Design notes: a minibinder for a Paenibacillus glycolipid-binding domain-containing protein

A single methionine, exposed on a strand of the target, meets four different side chains of the starting binder. Around it lie greasy and aromatic residues, with charged and polar ones close by, so a binder here has to satisfy both kinds of surface. The target is a glycolipid-binding domain-containing protein from Paenibacillus, and the binder is a 71-residue minibinder. Structures and binding outcomes here are all computed, plausible perhaps, but not measured.

Target sequence: MEQTVIWKRLDDTGMEYCTHILGERTEIHGKVIRSLPEEASFVDYRVVCNQDGNTEQVIIQYIQQNKVQTMRLQKDANHRWLRDGIHLPELDGLVDIDIGATPSTNLLPIRRLRLNIGESQQMTAAWVRFPEFDVLPLQQIYTRMGEFEYEYRSLSGYKARLRTDAEGIIRDYEGEWAEVINSGH
Starting binder: MKASELKKEFIKLVKKVVKIINKPKGEEFDKEFLEKILESFDGFLELPDDLDLDDENIVIINGVRSYKRKR

Computed backbone of the complex, before any changes:
Amino acid sequence: MEQTVIWKRLDDTGMEYCTHILGERTEIHGKVIRSLPEEASFVDYRVVCNQDGNTEQVIIQYIQQNKVQTMRLQKDANHRWLRDGIHLPELDGLVDIDIGATPSTNLLPIRRLRLNIGESQQMTAAWVRFPEFDVLPLQQIYTRMGEFEYEYRSLSGYKARLRTDAEGIIRDYEGEWAEVINSGH
Amino acid sequence: MKASELKKEFIKLVKKVVKIINKPKGEEFDKEFLEKILESFDGFLELPDDLDLDDENIVIINGVRSYKRKR
């Protein structure tokens, strides 16, 4: 099944066009345009998962003022992550990518964890940060609040309410997206 | 909200971003880069202009080509 979503930031500073391919394997292809005062950028990303919903490949192109950067992440069957061929041992064992420029990758733990309503589960994601354009482990807690409603929390204390469709595709990300709050960091 | 309105907002946003990203480059470079970004969004830009969008219409494509419906 293929489904495309358009996300728009409530403050009119960004839009994303995102295609989800949901079958035996999950693929997410997103294109993000943003005009924040200090960070105008374009992000093109692709995520490919295995049959268990675990991230296997991620390709990200990040274009900002006169700078083009590309990141290629690969994860093997032993859950070791390589960035551009270089092993990142701090990510060993992690199974989900979290791309900070988009709400799309929250779908990955939502589909994988299969939470019952009222259930919470802790996990750690391989978190791609913007504008730094690096990848770090980030501890997270997902709580299913209702049939289509989740709460996301991160170790940084950040919290957001998420609404999804039946497939776990993000339909609403609380507020003006956490990026506004995190950019104050 | 009609798709034509969202497309106008999107194009305005892209032009703003291209000017910032390519500063202080010439007009010819800005045009070429703008066209490449717009081509990346052809699926969105090809939506019928009179397609009615709402909060659920931000989720638009479901399969074959551009499709249409929510509920």

The methionine is the target's M15. The binder reaches it with L6, F10 and L13 from helix 1 and F44 from helix 2. L13 also lies against the target's T13, G14, I33 and S35, while E9 forms a salt bridge with the target's K8. Helix 2 adds F33 on I63, I37 on F42, and F41 on Y17, K31 and F42. Each candidate below is compared with the best design so far, called the template, which at first is the starting binder.

The first candidate carries I37->E + N62->R. The effect of this pair on binding is predicted to be negative, and the template stays as it is. In the template, I37 on helix 2 rests against the target's F42, while N62, in a loop, has no steady partner. Neither new side chain can be placed reliably in the model. A charged glutamate probably suits aromatic F42 poorly, but the pair is tested together, so the share of N62->R stays open.

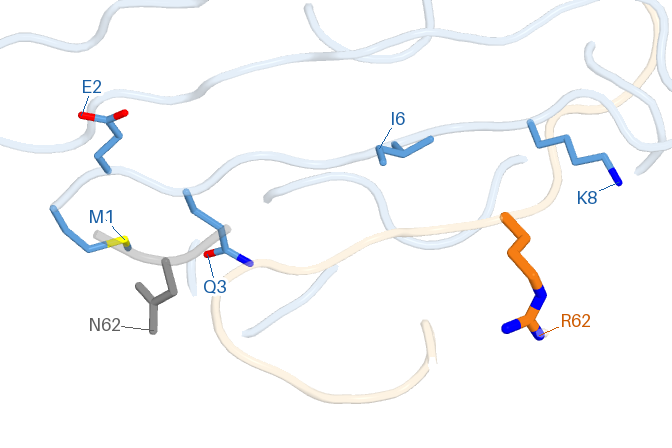
Close-up of N62->R laid onto the earlier design's pose, old side chain gray, new one orange, and target residues M1, E2, Q3, I6 and K8 blue. The close-ups each come from a single predicted structure, whose polar contacts are dashed; the text goes by what most predictions agree on, which may be fewer bonds.

Next comes G43->I, on helix 2. Binding of the target after this replacement is predicted to remain comparable, and the template is kept. G43 only grazes the target's Y17, whereas I43 rests firmly on it. The pose shifts, though: K16 gains a hydrogen bond to the backbone of D12, but E9 loses its salt bridge with K8, and F10 and V14 both leave I33. The gains and losses plausibly cancel.

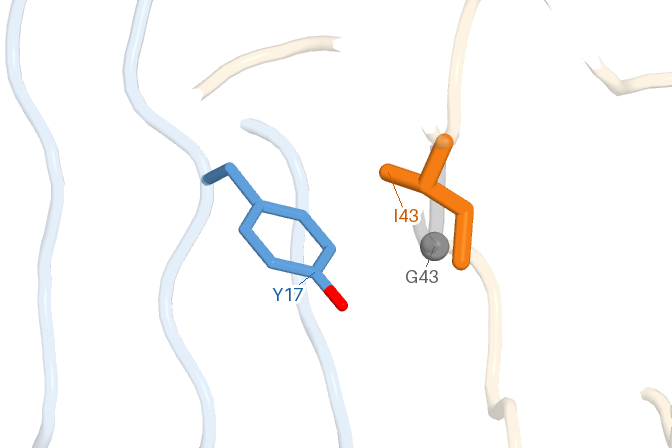
Close-up of G43->I with the target's Y17.

The next candidate combines L6->A + L13->F, both on helix 1. Its predicted affinity flag is DOWN, by a large margin, so the template does not change. L6 touches the target's I6 and M15, and L13 covers T13, G14, M15, I33 and S35. The model offers no trustworthy contacts for either replacement. Alanine is much smaller than leucine and phenylalanine is bulkier, so both fits may suffer, but the result cannot be divided between them.

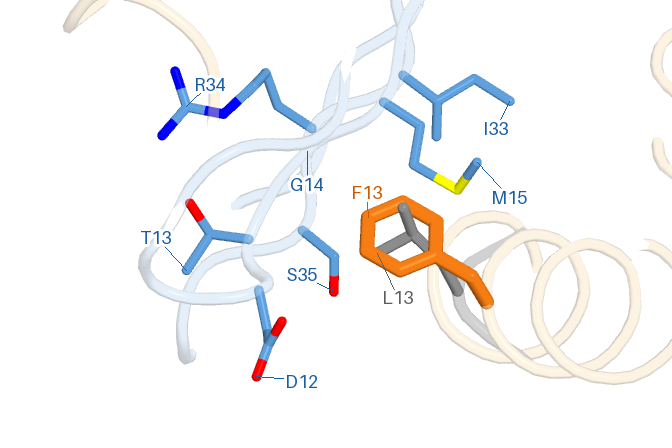
Close-up of L13->F with target residues D12, T13, G14, M15, I33, R34 and S35.

L13->V tests that helix 1 position alone. Versus the template, this variant is probably much the weaker binder, according to the prediction, and it is not carried forward. The leucine's contacts with T13, G14, M15, I33 and S35 have no dependable counterpart in the variant's model. Valine is also greasy but smaller, so the likely inference is that greasiness alone is not enough here.

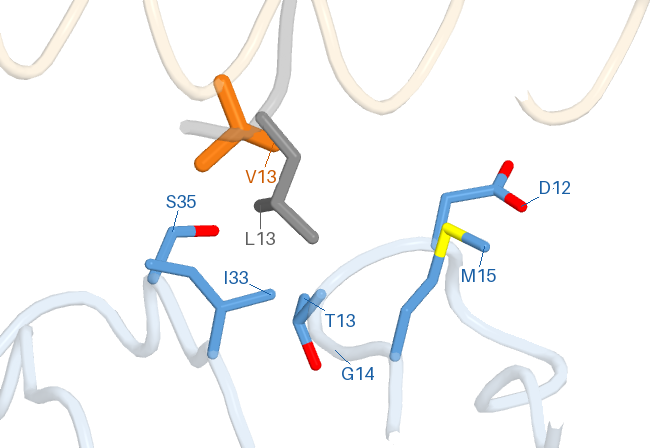
Close-up of L13->V laid onto the earlier design's pose, with target residues D12, T13, G14, M15, I33 and S35.

I61->T changes a loop residue that has no steady contact in the template. For this variant, we'd expect binding to be on par with the template's, which stays in place. T61 touches the target's W7 and R171, its side chain hydrogen-bonds to the backbone of R171, and its own backbone pairs with that of I6 and K8. Elsewhere I37 gains I33, but F10 loses I33, K16 loses S35, and the backbone of E56 loses its hydrogen bond to R171. The losses may offset the new contacts.

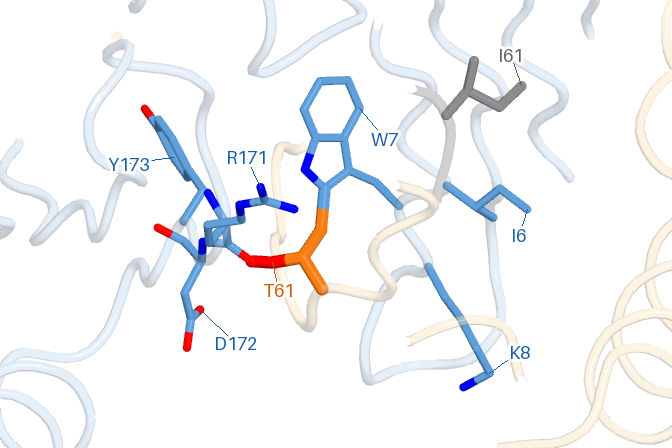
Close-up of I61->T, the old binder laid onto the new pose, with target residues I6, W7, K8, R171, D172 and Y173.

I61->Y puts an aromatic ring at the same loop position. With it installed, the binder is predicted to prove equivalent, and the template remains. Y61 lies against the target's W7, D172 and Y173, its side chain hydrogen-bonds to the backbone of Y173, and its backbone pairs with that of K8. The pose shifts, and R65 picks up R9, T102 and P103. The contacts do not explain why so many additions bring no predicted gain.

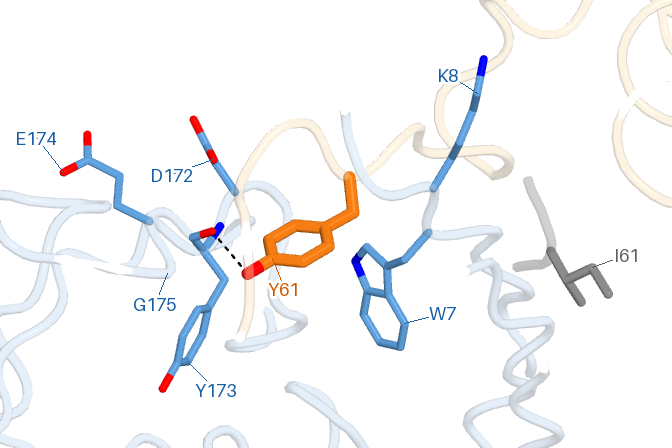
Close-up of I61->Y, the old binder laid onto the new pose, with target residues W7, K8, D172, Y173, E174 and G175.

S40->Q + I58->F pairs a helix 2 replacement with a loop one. The effect on binding is predicted to be neutral, so the template holds. S40 sits on the target's K31; Q40 keeps that contact and adds F42. I58 merely brushes I6, and F58 finds no steady partner. In the shifted pose, I21 exchanges Q65 for I63, while F10 loses I33 and V17 loses A40. The longer glutamine's extra reach is plausibly offset by these losses.

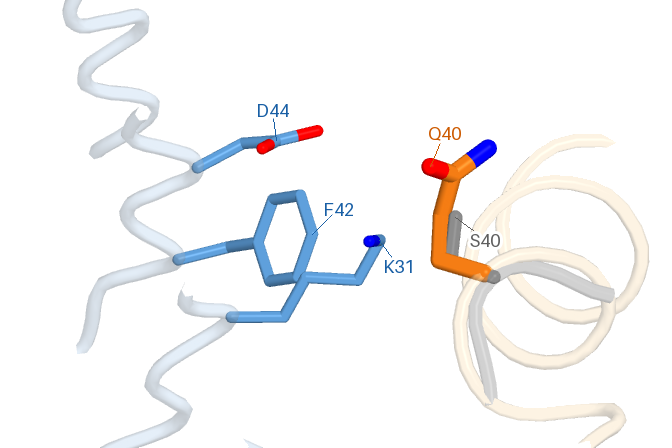
Close-up of S40->Q with target residues K31, F42 and D44.

L13->Y + S40->D returns to both helices. Binding of the target after this pair is predicted to deteriorate, and the template is unchanged. L13's broad contact with T13, G14, M15, I33 and S35, and S40's touch on K31, are not replaced by anything the model shows with confidence. Tyrosine is larger and more polar than leucine, which may hurt at position 13, but the aspartate's part cannot be separated.

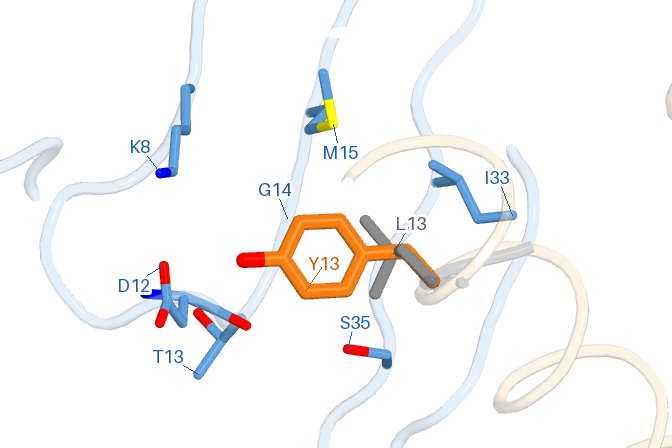
Close-up of L13->Y with target residues K8, D12, T13, G14, M15, I33 and S35.

F44->W + I58->Y enlarges one residue on helix 2 and one in a loop. The predicted affinity flag is DOWN, and the template stays. F44 lies against the target's I6, M15 and Y17, while I58 has only a fleeting touch on I6. The variant's contacts cannot be modelled reliably. Tryptophan may simply be too large for this spot, though I58->Y could also contribute.

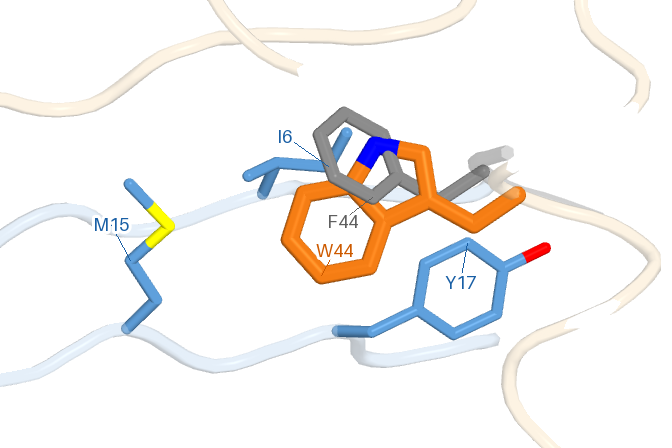
Close-up of F44->W with target residues I6, M15 and Y17.

L13->G removes the side chain at position 13. Versus the template, the variant is probably much the weaker binder, as computed, and it is set aside. L13 is the binder's link to T13, G14, M15, I33 and S35, and glycine has no side chain to cover them. That absence is the likely reason, although the variant's own pose is too uncertain to confirm it.

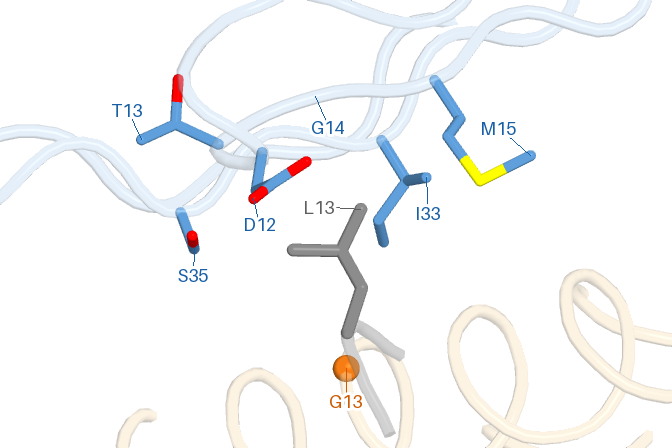
Close-up of L13->G laid onto the earlier design's pose, with target residues D12, T13, G14, M15, I33 and S35.

S40->R, on helix 2, is tried by itself. For this variant, we'd expect binding to be stronger than the template's, and it becomes the new template. S40 only rests on the target's K31. R40 forms a salt bridge with D44 and a hydrogen bond to Q61, and its backbone hydrogen-bonds to K31, as the pose shifts. The likely benefit is a positive charge matched to negative D44.

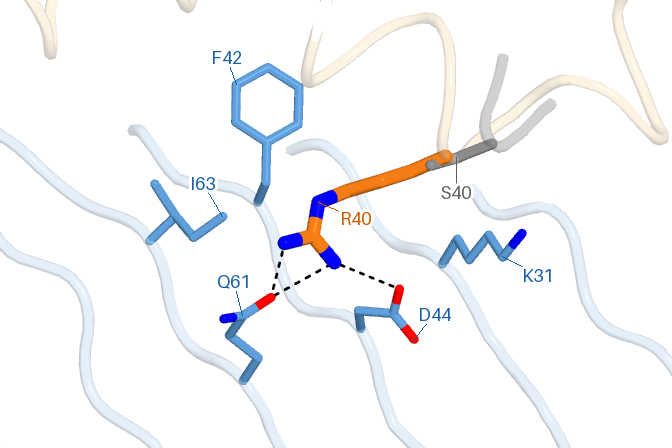
Close-up of S40->R with target residues K31, F42, D44, Q61 and I63.

K36->Y + F44->L builds on R40, with both replacements on helix 2. With them installed, the binder is predicted to prove superior, and the pair joins the template. K36 has no steady partner, whereas Y36 lies against the target's F42 and I63 and hydrogen-bonds to Q61. L44 keeps the contacts F44 has with I6 and Y17. R40 gains contact with K31 but gives up its hydrogen bond to Q61; V14 leaves I33, and the backbone of E56 loses R171. Y36's new contacts are a plausible source of the gain, but the pair is not tested apart.

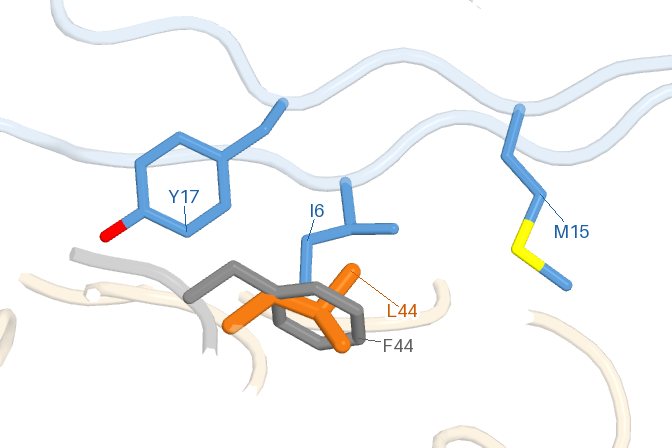
Close-up of F44->L with target residues I6, M15 and Y17.

F41->N replaces an aromatic residue on helix 2. Its effect on binding is predicted to be negative, so the template is retained. F41 lies across the target's Y17, K31, V32, I33 and F42; N41 only skims Y17, K31 and F42. V14 regains I33, but R40 loses K31. Asparagine is smaller and more polar, which probably suits this largely greasy surface less well.

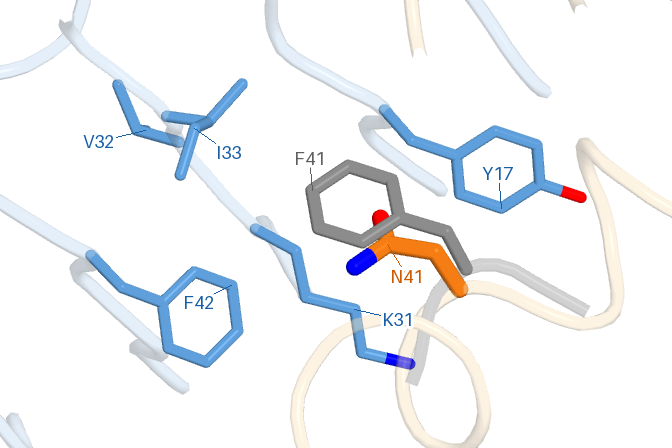
Close-up of F41->N with target residues Y17, K31, V32, I33 and F42.

E9->P + P24->V changes two helix 1 positions. Binding of the target after this pair is predicted to deteriorate sharply, and the template stands. E9 forms a salt bridge with the target's K8, though it also sits near like-charged D12; P24 makes slight contact with Q65 and N66. The new contacts cannot be read with confidence. Proline carries no charge to pair with K8, a likely part of the loss, but the two replacements are not separated.

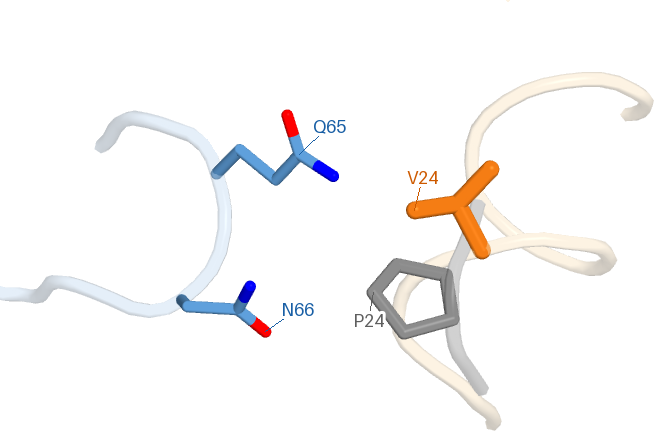
Close-up of P24->V laid onto the earlier design's pose, with target residues Q65 and N66.

L13->E + R40->D puts negative charge on both helices. The predicted affinity flag is DOWN, again by a large margin, and the template is kept. E13 holds on to M15 and hydrogen-bonds to S35, but loses the leucine's contacts with T13, G14 and I33. R40 touches K31 and F42; D40 keeps only K31 and comes near like-charged D44. L6 also loses M15, and K16 loses S35. Charge is probably a poor match at both positions, in shares that cannot be told apart.

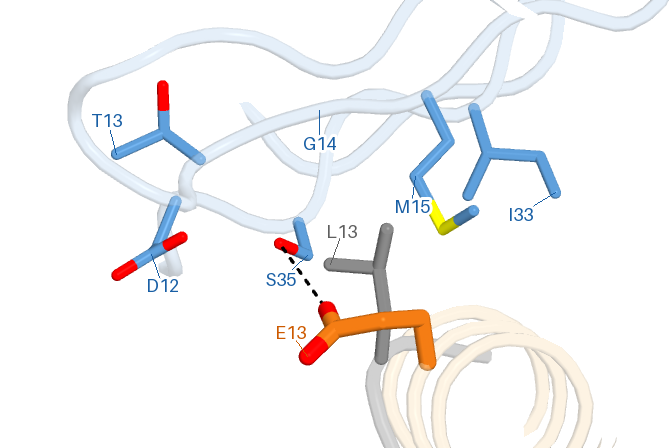
Close-up of L13->E with target residues D12, T13, G14, M15, I33 and S35.

F29->Y + F33->L alters two aromatic residues on helix 2. Versus the template, the variant is probably the stronger binder by prediction, and it becomes the new template. Residue 29 has no steady target contact before or after, and L33 keeps F33's contact with I63. As the pose shifts, V17 gains S41, I21 gains I63, and Y36 trades F42 for Q61. The contacts do not show which replacement matters more.

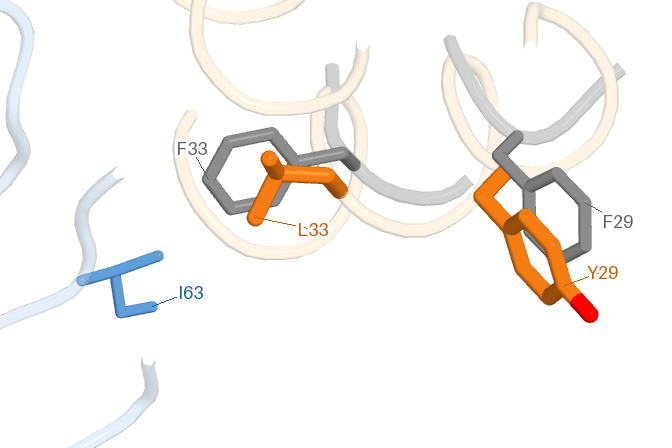
Close-up of F33->L and F29->Y with the target's I63.

D55->N + V64->L changes two loop residues. For this variant, we'd expect binding to be on par with the template's, which is not replaced. Position 55 has no steady partner either way. V64 lightly touches the target's R9 and Y158, and L64 lightly touches K8 instead. With so little contact at stake, a level result is unsurprising, even though the pose shifts.

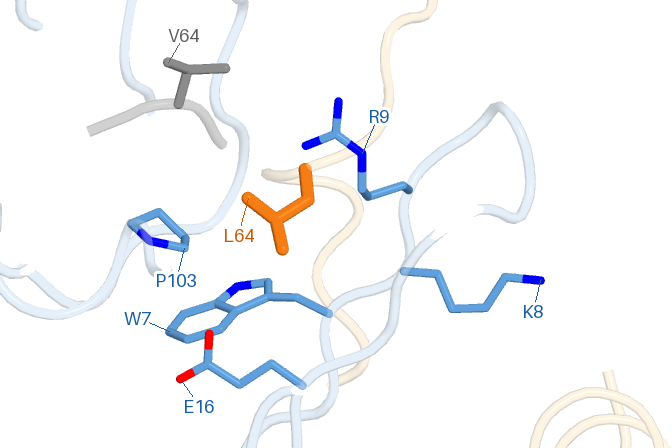
Close-up of V64->L, the old binder laid onto the new pose, with target residues W7, K8, R9, E16 and P103.

L44->V + D55->G revisits helix 2 and the loop. With the pair installed, the binder is predicted to prove far inferior, and the template is untouched. L44 rests on the target's I6 and Y17, while D55 touches nothing steadily. No reliable contacts can be assigned to the variant. Valine is smaller than leucine and may fill the space less well, but D55->G may also play a part.

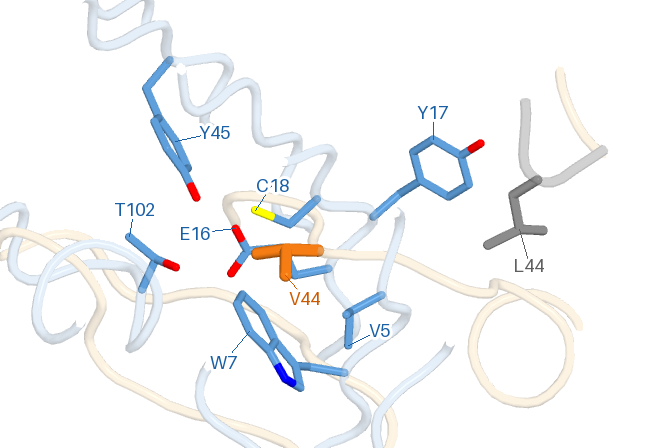
Close-up of L44->V laid onto the earlier design's pose, with target residues V5, W7, E16, Y17, C18, Y45 and T102.

The overall best design is therefore the template carrying S40->R, K36->Y, F44->L, F29->Y and F33->L. It is predicted to bind far better than the starting binder, and its interface is modelled with confidence.

Final binder: MKASELKKEFIKLVKKVVKIINKPKGEEYDKELLEYILERFDGLLELPDDLDLDDENIVIINGVRSYKRKR

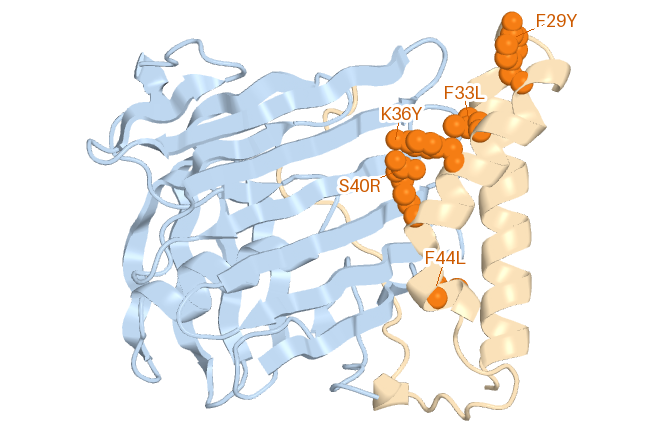
The whole final complex, target pale blue and binder pale orange, with the side chains that differ from the start as orange spheres.

For this target, the predictions favor a greasy core with matched charges beside it. Position 13 carries much of the interface and wants leucine: valine and glycine fail there on their own, and phenylalanine, tyrosine and glutamate fail in company. Position 41 wants a large aromatic side chain across Y17, K31, V32, I33 and F42. Position 44 appears to favor leucine against I6 and Y17, and position 37 a greasy residue near F42, though both rest on paired replacements. Position 40 wants arginine, facing D44. Tyrosine at 36 and leucine at 33 look favorable, with the same caution about pairs, and E9 is worth keeping opposite K8.

What to avoid is charge at position 13, loss of the aromatic at 41, and negative charge at 40 near D44, although aspartate there is only tried alongside changes at 13. New contacts at 43 or 61 bring no predicted gain, so adding contacts at the edge is no substitute for keeping the core well fitted.